The binder covers a patch on a nuclease from Cyanophyceae made of a stretch of helix and the proline-containing loop that follows it. The helix presents both charged and greasy side chains, while the loop is largely nonpolar, with an arginine toward its far end.

Target sequence: MLLTACQSMVPSQGLTVAVKGIMSGREFEVEGTTAAPDVTERIRLEGIDVPDVRQQPWGEAAKAQLEQQLRNQTVLLETDAEPRDAIGRRLAYVWQNGVLLNEMMVAKGYAIVTPHLPNSKYDQRLLHAQEYARVLGLGVWNPAQPLRVSPAEFRSQRRQERVGRGE

Starting binder: MLELIKKGYLKNKEYLEKAEKKLEAFKKFADSSDSAAKKKIKYQEDFIAFLRDNIEYMEKKYFQ

Structure prediction before any mutation:
């Protein structure tokens, strides 16, 4: 019973790849999406956003958490209806040892949920993980050291600061 | 679980009260034309907004 339930949670289809580098708490680089050696591809964790690496302290903390999890590992990539973003990065739900890493990052408070239609397969799980982290004050929800603006707002503020300096 | 939620809720309220007092004190002596002072005020205002939003969320969900 328990083993059958655990097996049914793992996706039946997906691409197994080797992790080569971590760019942020939601973006990493893999090898093995093609047969060609040394060809890498950028993967973005679907359904979540994480603090920018310059958004202290949680940007570096989120990157470090993902790095700890993925360093020298292989993962299973699962795609939804829209497999790539506008700049060609692969959008994926990322599985390791039966764990949905998108959900884990949210549950530990390193990420916030950002629904992205038509990709909605795990939205309910991600929202529940966010409620868990929020009410327990984990990570970015910690009132002693919270994420003061959303990751999207932070990036917007930096763009406006760069435009102002360029003028 | 509810005991931990209450603890987190009260912690948020404690930080809000302190943050509001800090902002008020800083504004009394800050040079309103100084760009560095404006940034510090915005930073503290964002912190206060975060705490208020989280308190309101928990009140609606768990304490009404």
């Amino acid at each position: 019973m328990l083993l059958t339930a655990c097996q049914s949670m793992v996706p039946s289809q997906g691409l197994t790849v080797a992790v080569k580098g971590i760019m942020s708490g939601r973006e990493f680089e893999v090898e093995g999406t093609t047969a060609a050696p040394d060809v890498t591809e950028r993967i973005r964790l679907e359904g979540i956003d994480v603090p920018d690496v310059r958004q202290q302290p949680w940007g570096e903390a989120a990157k470090a958490q993902l790095e700890q999890q993925l360093r020298n590992q292989t993962v299973l990539l699962e795609t939804d209806a829209e497999p790539r973003d506008a700049i060609g990065r692969r959008l994926a739900y990322v599985w390791q040892n039966g764990v949905l890493l998108n959900e884990m990052m949210v549950a530990k408070g390193y990420a916030i949920v950002t629904p992205h239609l038509p990709n909605s397969k795990y939205d309910q799980r991600l929202l529940h993980a966010q409620e868990y982290a929020r009410v327990l004050g984990l990570g970015v929800w910690n009132p002693a050291q919270p994420l003061r603006v959303s990751p999207a707002e932070f990036r917007s503020q930096r763009r406006q600061e760069r435009v102002g300096r360029g003028e | 679980m509810l005991e931990l939620i209450k603890k987190g809720y009260l912690k948020n309220k404690e930080y809000l009260e302190k943050a509001e007092k800090k902002l008020e004190a800083f504004k009394k002596f800050a040079d309103s034309s100084d760009s560095a002072a404006k940034k510090k005020i915005k930073y503290q205002e964002d912190f206060i907004a975060f705490l208020r939003d989280n308190i309101e969320y928990m009140e609606k969900k768990y304490f009404q």

The binder is a 64-residue minibinder with two helices facing the target, so any residue numbered above 100 belongs to the nuclease. The target's helix supplies Glu131, Arg134, Val135 and Leu136, and its loop supplies Trp141, Pro143, Ala144, Pro146, Arg148 and Val149. Every structure and every change in binding here is computed, not measured. Each design is made from the current lead, initially the starting binder, and compared with it.

## Design 1: Ser35Glu

Carrying Ser35Glu, the modelled complex appears about as stable as the current lead. Ser35, on the binder's second helix, has no lasting contact with the target, so a charge there probably has little to act on. The variant cannot be placed reliably, which leaves that explanation tentative, and the swap is not kept.

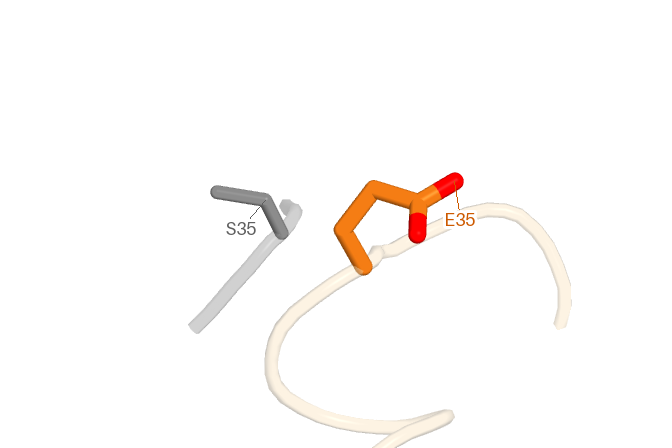
Ser35Glu, with no target residue near enough to draw; close-ups show the old side chain in gray, the new one in orange and target residues in blue. Each close-up shows one of several predicted models, with close polar atoms joined by dashes; the text counts only contacts that most of the models share.

## Design 2: Leu4Phe

Against the target, the Leu4Phe variant is predicted to perform on par with the current lead. Leu4, on the first helix, rests against the target's Leu136. The larger phenylalanine reaches Val135 as well, and the binder's Tyr62 picks up packing against Glu131. The ring seems to fit, but touching more surface brings no clear benefit, and Leu4 stays.

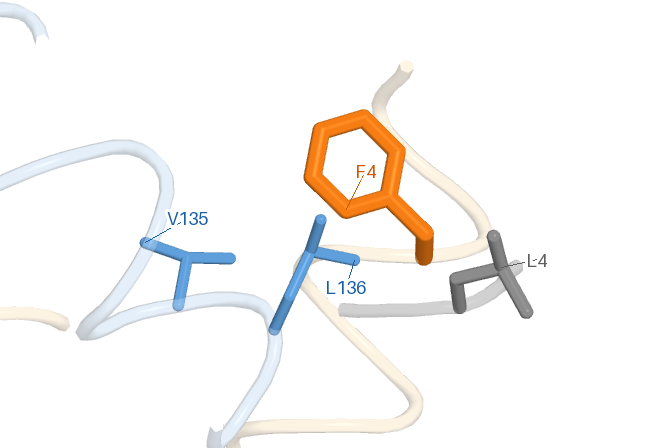
Leu4Phe beside the target's Val135 and Leu136.

## Design 3: Ile5Glu

The Ile5Glu variant is expected to bind more weakly than the current lead. Ile5 lies on the first helix against the target's Val135, a pairing of two hydrophobic side chains. No dependable pose emerges for the glutamate, but a carboxylate would probably give up water there without finding a polar partner. Ile5 stays.

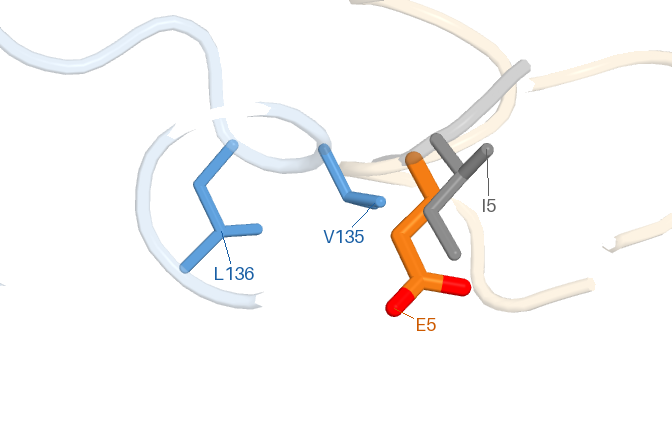
Ile5Glu with the target's Val135 and Leu136.

## Design 4: Leu51Ile

With Leu51Ile introduced, the binder's predicted affinity falls. Leu51 extends from the second helix onto the ring of the target's Pro143. Isoleucine is just as large and greasy but branches nearer the backbone, which suggests that shape matters here. The variant's placement is too uncertain to confirm that, and the swap is dropped.

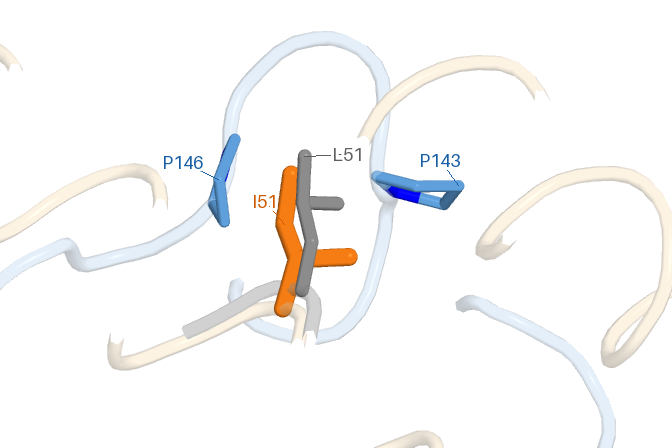
Leu51Ile near the target's Pro143 and Pro146.

## Design 5: Asn54Asp

Carrying Asn54Asp, the modelled complex looks less stable than the current lead. Asn54, on the second helix, hydrogen bonds to the target's Arg134. An acid might seem a natural partner, but the binder's Asp53 already forms a salt bridge with that arginine, and another negative charge next door may cost more than it earns. With no trustworthy pose, this remains a guess. Asn54 stays.

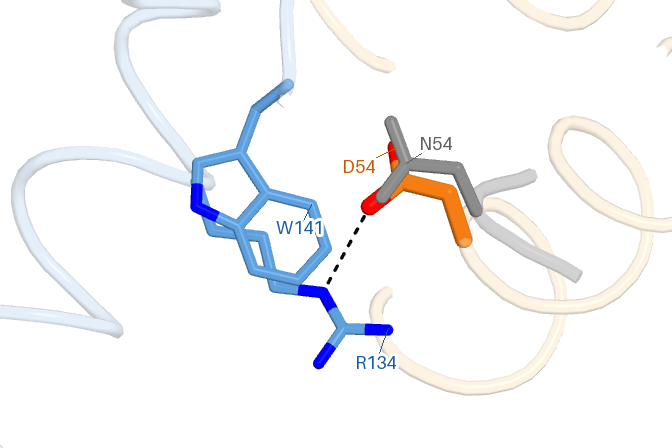
Asn54Asp with the target's Arg134 and Trp141.

## Design 6: Tyr15Arg + Leu51Gln

The Tyr15Arg + Leu51Gln variant is predicted to perform worse than the current lead. Tyr15, on the first helix, covers the target's Pro143 and Ala144, while Leu51 meets Pro143 from the second helix. Both replacements bring more polar groups to a nonpolar spot. The binding mode is unresolved and the blame cannot be divided, so neither swap goes forward.

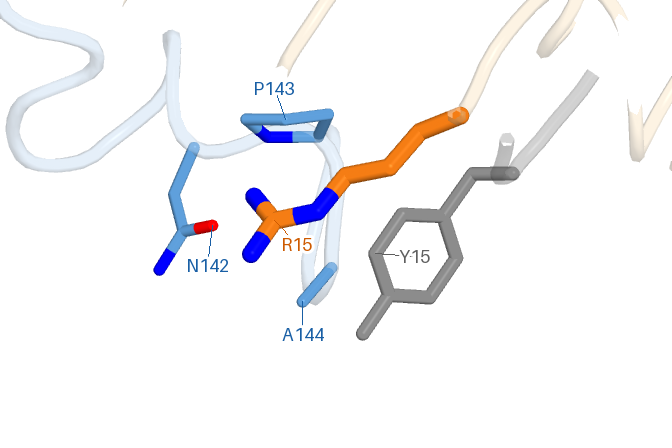
Tyr15Arg beside the target's Asn142, Pro143 and Ala144.

## Design 7: Tyr15Glu + Met58Ile

The Tyr15Glu + Met58Ile variant is expected to bind more tightly than the current lead. Glu15 keeps the tyrosine's contacts with the target's Pro143 and Ala144, plausibly through its methylene groups while the charge stays in water. On the second helix, Met58 has no consistent contact, whereas Ile58 settles against the target's Val135. That new hydrophobic contact is a tempting explanation, but neither swap is tested alone. Both are carried into the new lead.

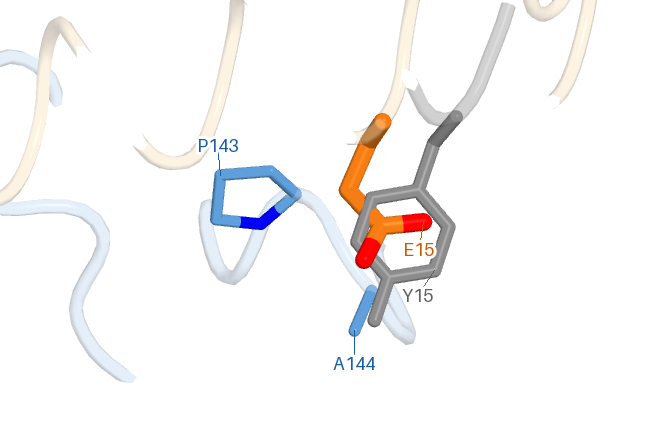
Tyr15Glu against the target's Pro143 and Ala144.

## Design 8: Tyr9Ala

With Tyr9Ala introduced, predicted affinity drops. Tyr9, on the first helix, only grazes the target's Val135, and alanine makes no regular contact. So small a change at the interface hardly explains the result; the ring may also support the binder's own fold. Tyr9 stays.

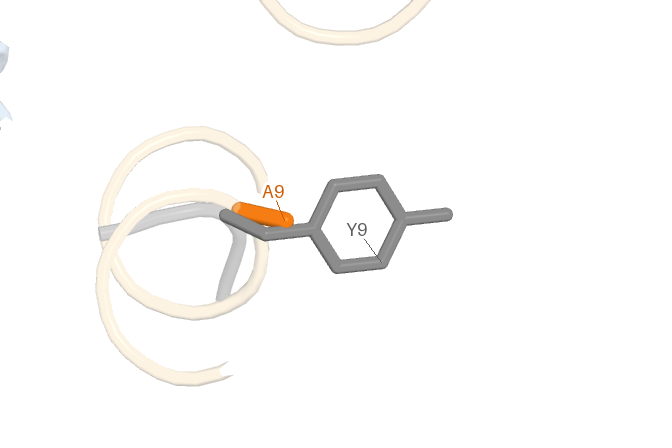
Tyr9Ala, with no target residue close enough to draw.

## Design 9: Glu15Trp

Carrying Glu15Trp, the modelled complex appears far less stable than the current lead. Glu15 lies against the target's Pro143 and Ala144, and the tryptophan variant finds no convincing pose. Tyrosine fits here in the starting binder, so an aromatic ring as such is unlikely to be the problem, but the broader indole may crowd the loop. Glu15 stays.

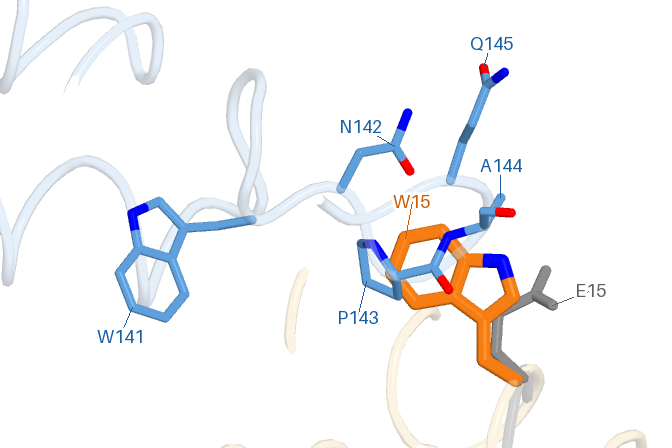
Glu15Trp, laid onto the earlier design's pose, beside the target's loop from Trp141 to Gln145.

## Design 10: Asn12Ile + Tyr57Gly

The Asn12Ile + Tyr57Gly variant is predicted to perform much worse than the current lead. Asn12, on the first helix, touches the target's Pro143, and Tyr57, on the second, spreads across Glu131, Arg134 and Val135. Glycine removes that broad side chain and tends to loosen a helix, while a branched isoleucine may sit poorly by the proline. Either could be responsible, and the variant's position on the target is unclear. Both swaps are dropped.

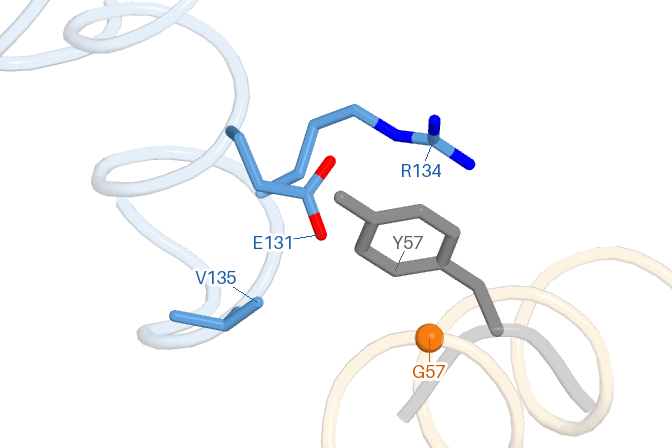
Tyr57Gly with the target's Glu131, Arg134 and Val135.

## Design 11: Glu15Ser

The Glu15Ser variant is expected to bind more weakly than the current lead. Serine still touches the target's Pro143 and adds a hydrogen bond to its backbone, and the backbone of the binder's Asp53 gains one to Arg134. However, position 15 no longer reaches Ala144, and the binder's Lys11 loses its packing against Pro143. The new bonds apparently do not repay the lost coverage of the loop, so Glu15 stays.

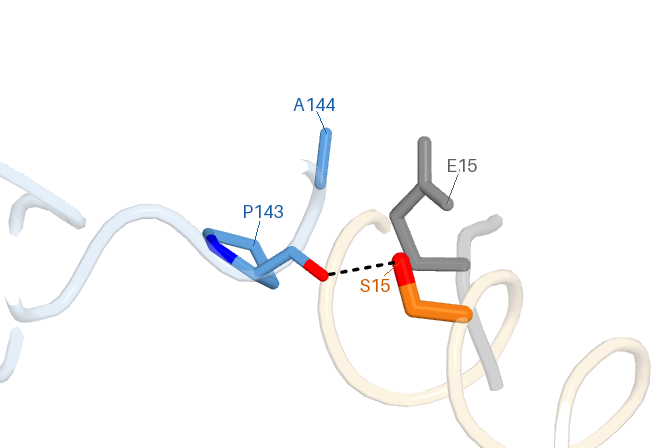
Glu15Ser near the target's Pro143 and Ala144.

## Design 12: Leu51Lys

With Leu51Lys introduced, predicted affinity falls sharply. Leucine gives the target's Pro143 a compact nonpolar partner, whereas lysine is flexible and ends in a charge that is probably costly to bury. No reliable arrangement of the complex emerges to check this against. Leu51 stays.

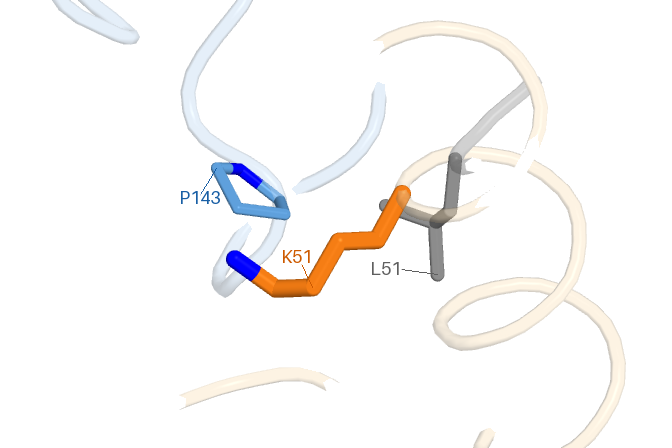
Leu51Lys beside the target's Pro143.

## Design 13: Asn12Arg + Glu15Asn

Carrying Asn12Arg + Glu15Asn, the modelled complex looks far less stable than the current lead. Both original residues contact the target's Pro143, and Glu15 also reaches Ala144. Arginine may be too bulky at 12, and asparagine, like serine, may be too short at 15. The pose is uncertain and the effects cannot be separated. Neither swap is kept.

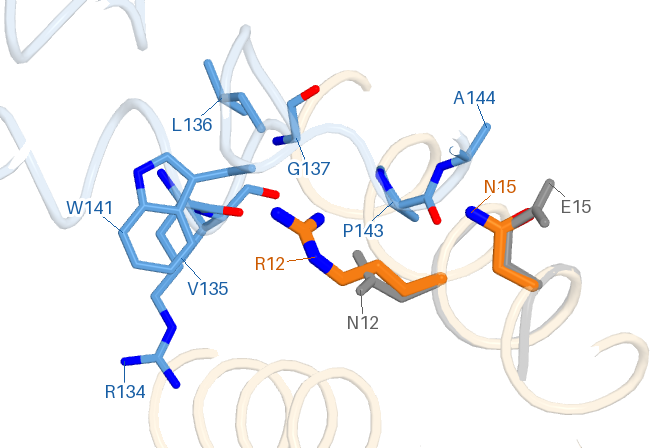
Asn12Arg + Glu15Asn, laid onto the earlier design's pose, with target residues including Val135, Pro143 and Ala144.

## Design 14: Lys11Arg + Leu51Arg

The Lys11Arg + Leu51Arg variant is predicted to perform much worse than the current lead. Lys11 and Leu51 meet the target's Pro143 from different helices, and the variant has no well-defined placement. The first swap preserves charge, while the second repeats the move from leucine to a long cation seen in design 12. That makes Arg51 the likelier culprit without clearing Arg11. Both are discarded.

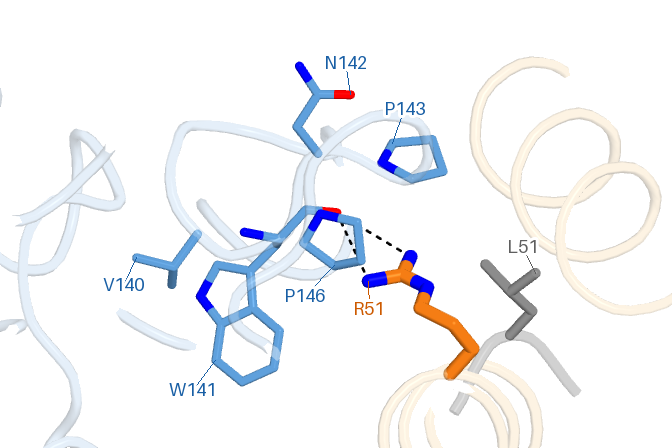
Leu51Arg among the target's Val140, Trp141, Asn142, Pro143 and Pro146.

## Design 15: Gly8Asn

The Gly8Asn variant is expected to bind far more tightly than the current lead. Gly8, on the first helix, only brushes the target's Val135 and Leu136. Asparagine packs against both and hydrogen bonds to the backbone of Arg134 and Val135. These residues lie near the end of the target's helix, where backbone carbonyls often lack partners, so the amide probably caps them while filling a gap.

Elsewhere, the binder's Asp46 gains contact with Val149, and Tyr43 bonds to Arg148 through its backbone instead of its side chain. This design becomes the current lead.

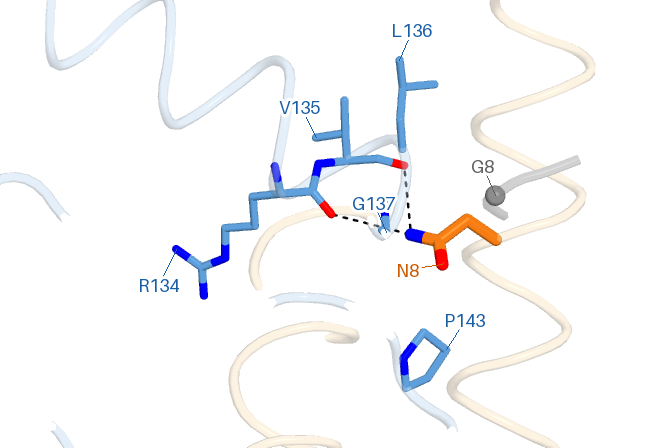
Gly8Asn with the target's Arg134, Val135, Leu136, Gly137 and Pro143.

## Design 16: Leu51Met

With Leu51Met introduced, predicted affinity drops steeply. Methionine keeps the contact with the target's Pro143 and adds Pro146, and the binder's Tyr43 regains its side-chain hydrogen bond to Arg148. These contacts do not explain the loss. Taken with the isoleucine result, it suggests that the site needs leucine's particular shape as well as its hydrophobicity. Leu51 stays.

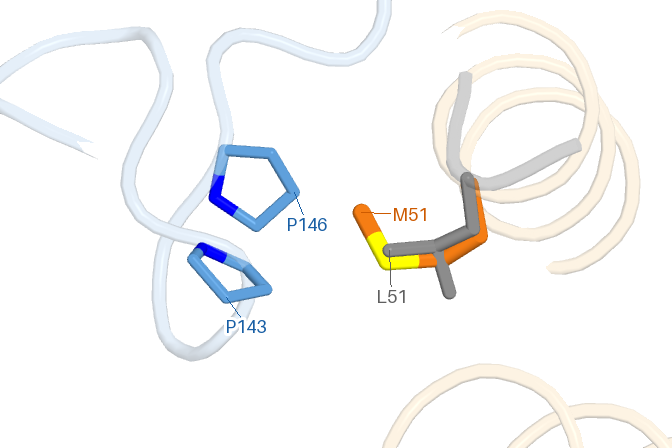
Leu51Met against the target's Pro143 and Pro146.

## Design 17: Phe47His

Carrying Phe47His, the modelled complex appears more stable than the current lead. Phe47, on the second helix, lies against the target's Pro146 and Arg148. Histidine keeps both contacts and adds a hydrogen bond to the backbone of Pro143, so it seems to offer a flat ring and a polar partner at once.

The gain comes despite losses elsewhere on the binder: Asn8's bond to the Arg134 backbone, Tyr43's backbone bond to Arg148 and Asp46's contact with Val149. His47 is carried forward.

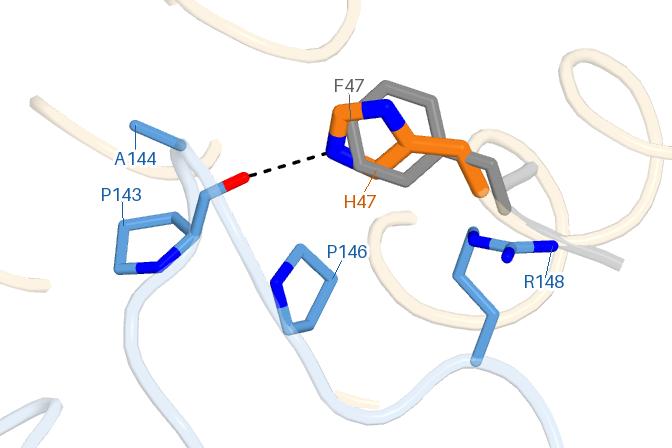
Phe47His with the target's Pro143, Ala144, Pro146 and Arg148.

## What this target wants

The best design overall is design 17, which carries Gly8Asn + Tyr15Glu + Phe47His + Met58Ile. It is predicted to bind far better than the starting binder, with a confidently modelled interface.

Final binder: MLELIKKNYLKNKEELEKAEKKLEAFKKFADSSDSAAKKKIKYQEDHIAFLRDNIEYIEKKYFQ

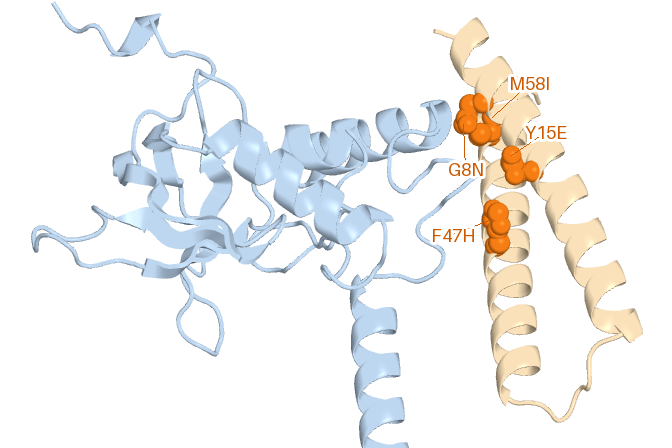
The whole final complex, with the target in pale blue, the binder in pale orange and the side chains that differ from the start as orange spheres.

Along the target's helix, the predictions favor hydrophobic cover for Val135 and Leu136, from binder residues such as Ile5, together with an asparagine at 8 that reaches the backbone. Asp53 and a neutral Asn54 engage Arg134, Tyr57 lies against it, and Lys61 and Tyr62 pair with Glu131. Ile58 arrives in a favorable pair of swaps, but its contact with Val135 does not persist in the final model, so its role is uncertain.

On the loop, they favor a close fit around Pro143: leucine at 51, Lys11 and Asn12 alongside, and a side chain at 15, such as glutamate, that reaches Ala144 without tryptophan's bulk. Phe50 covers Trp141 and Pro146, Tyr43 rests on Arg148, and histidine at 47 combines ring packing with a backbone hydrogen bond.

The predictions argue against acids at 5 or 54, trimming Tyr9 or Glu15, and every replacement tried for Leu51, even hydrophobic ones. Extra contacts alone are a poor guide here. The single swaps that improve predicted binding both add a hydrogen bond to the target's backbone while preserving or extending the packing at that position.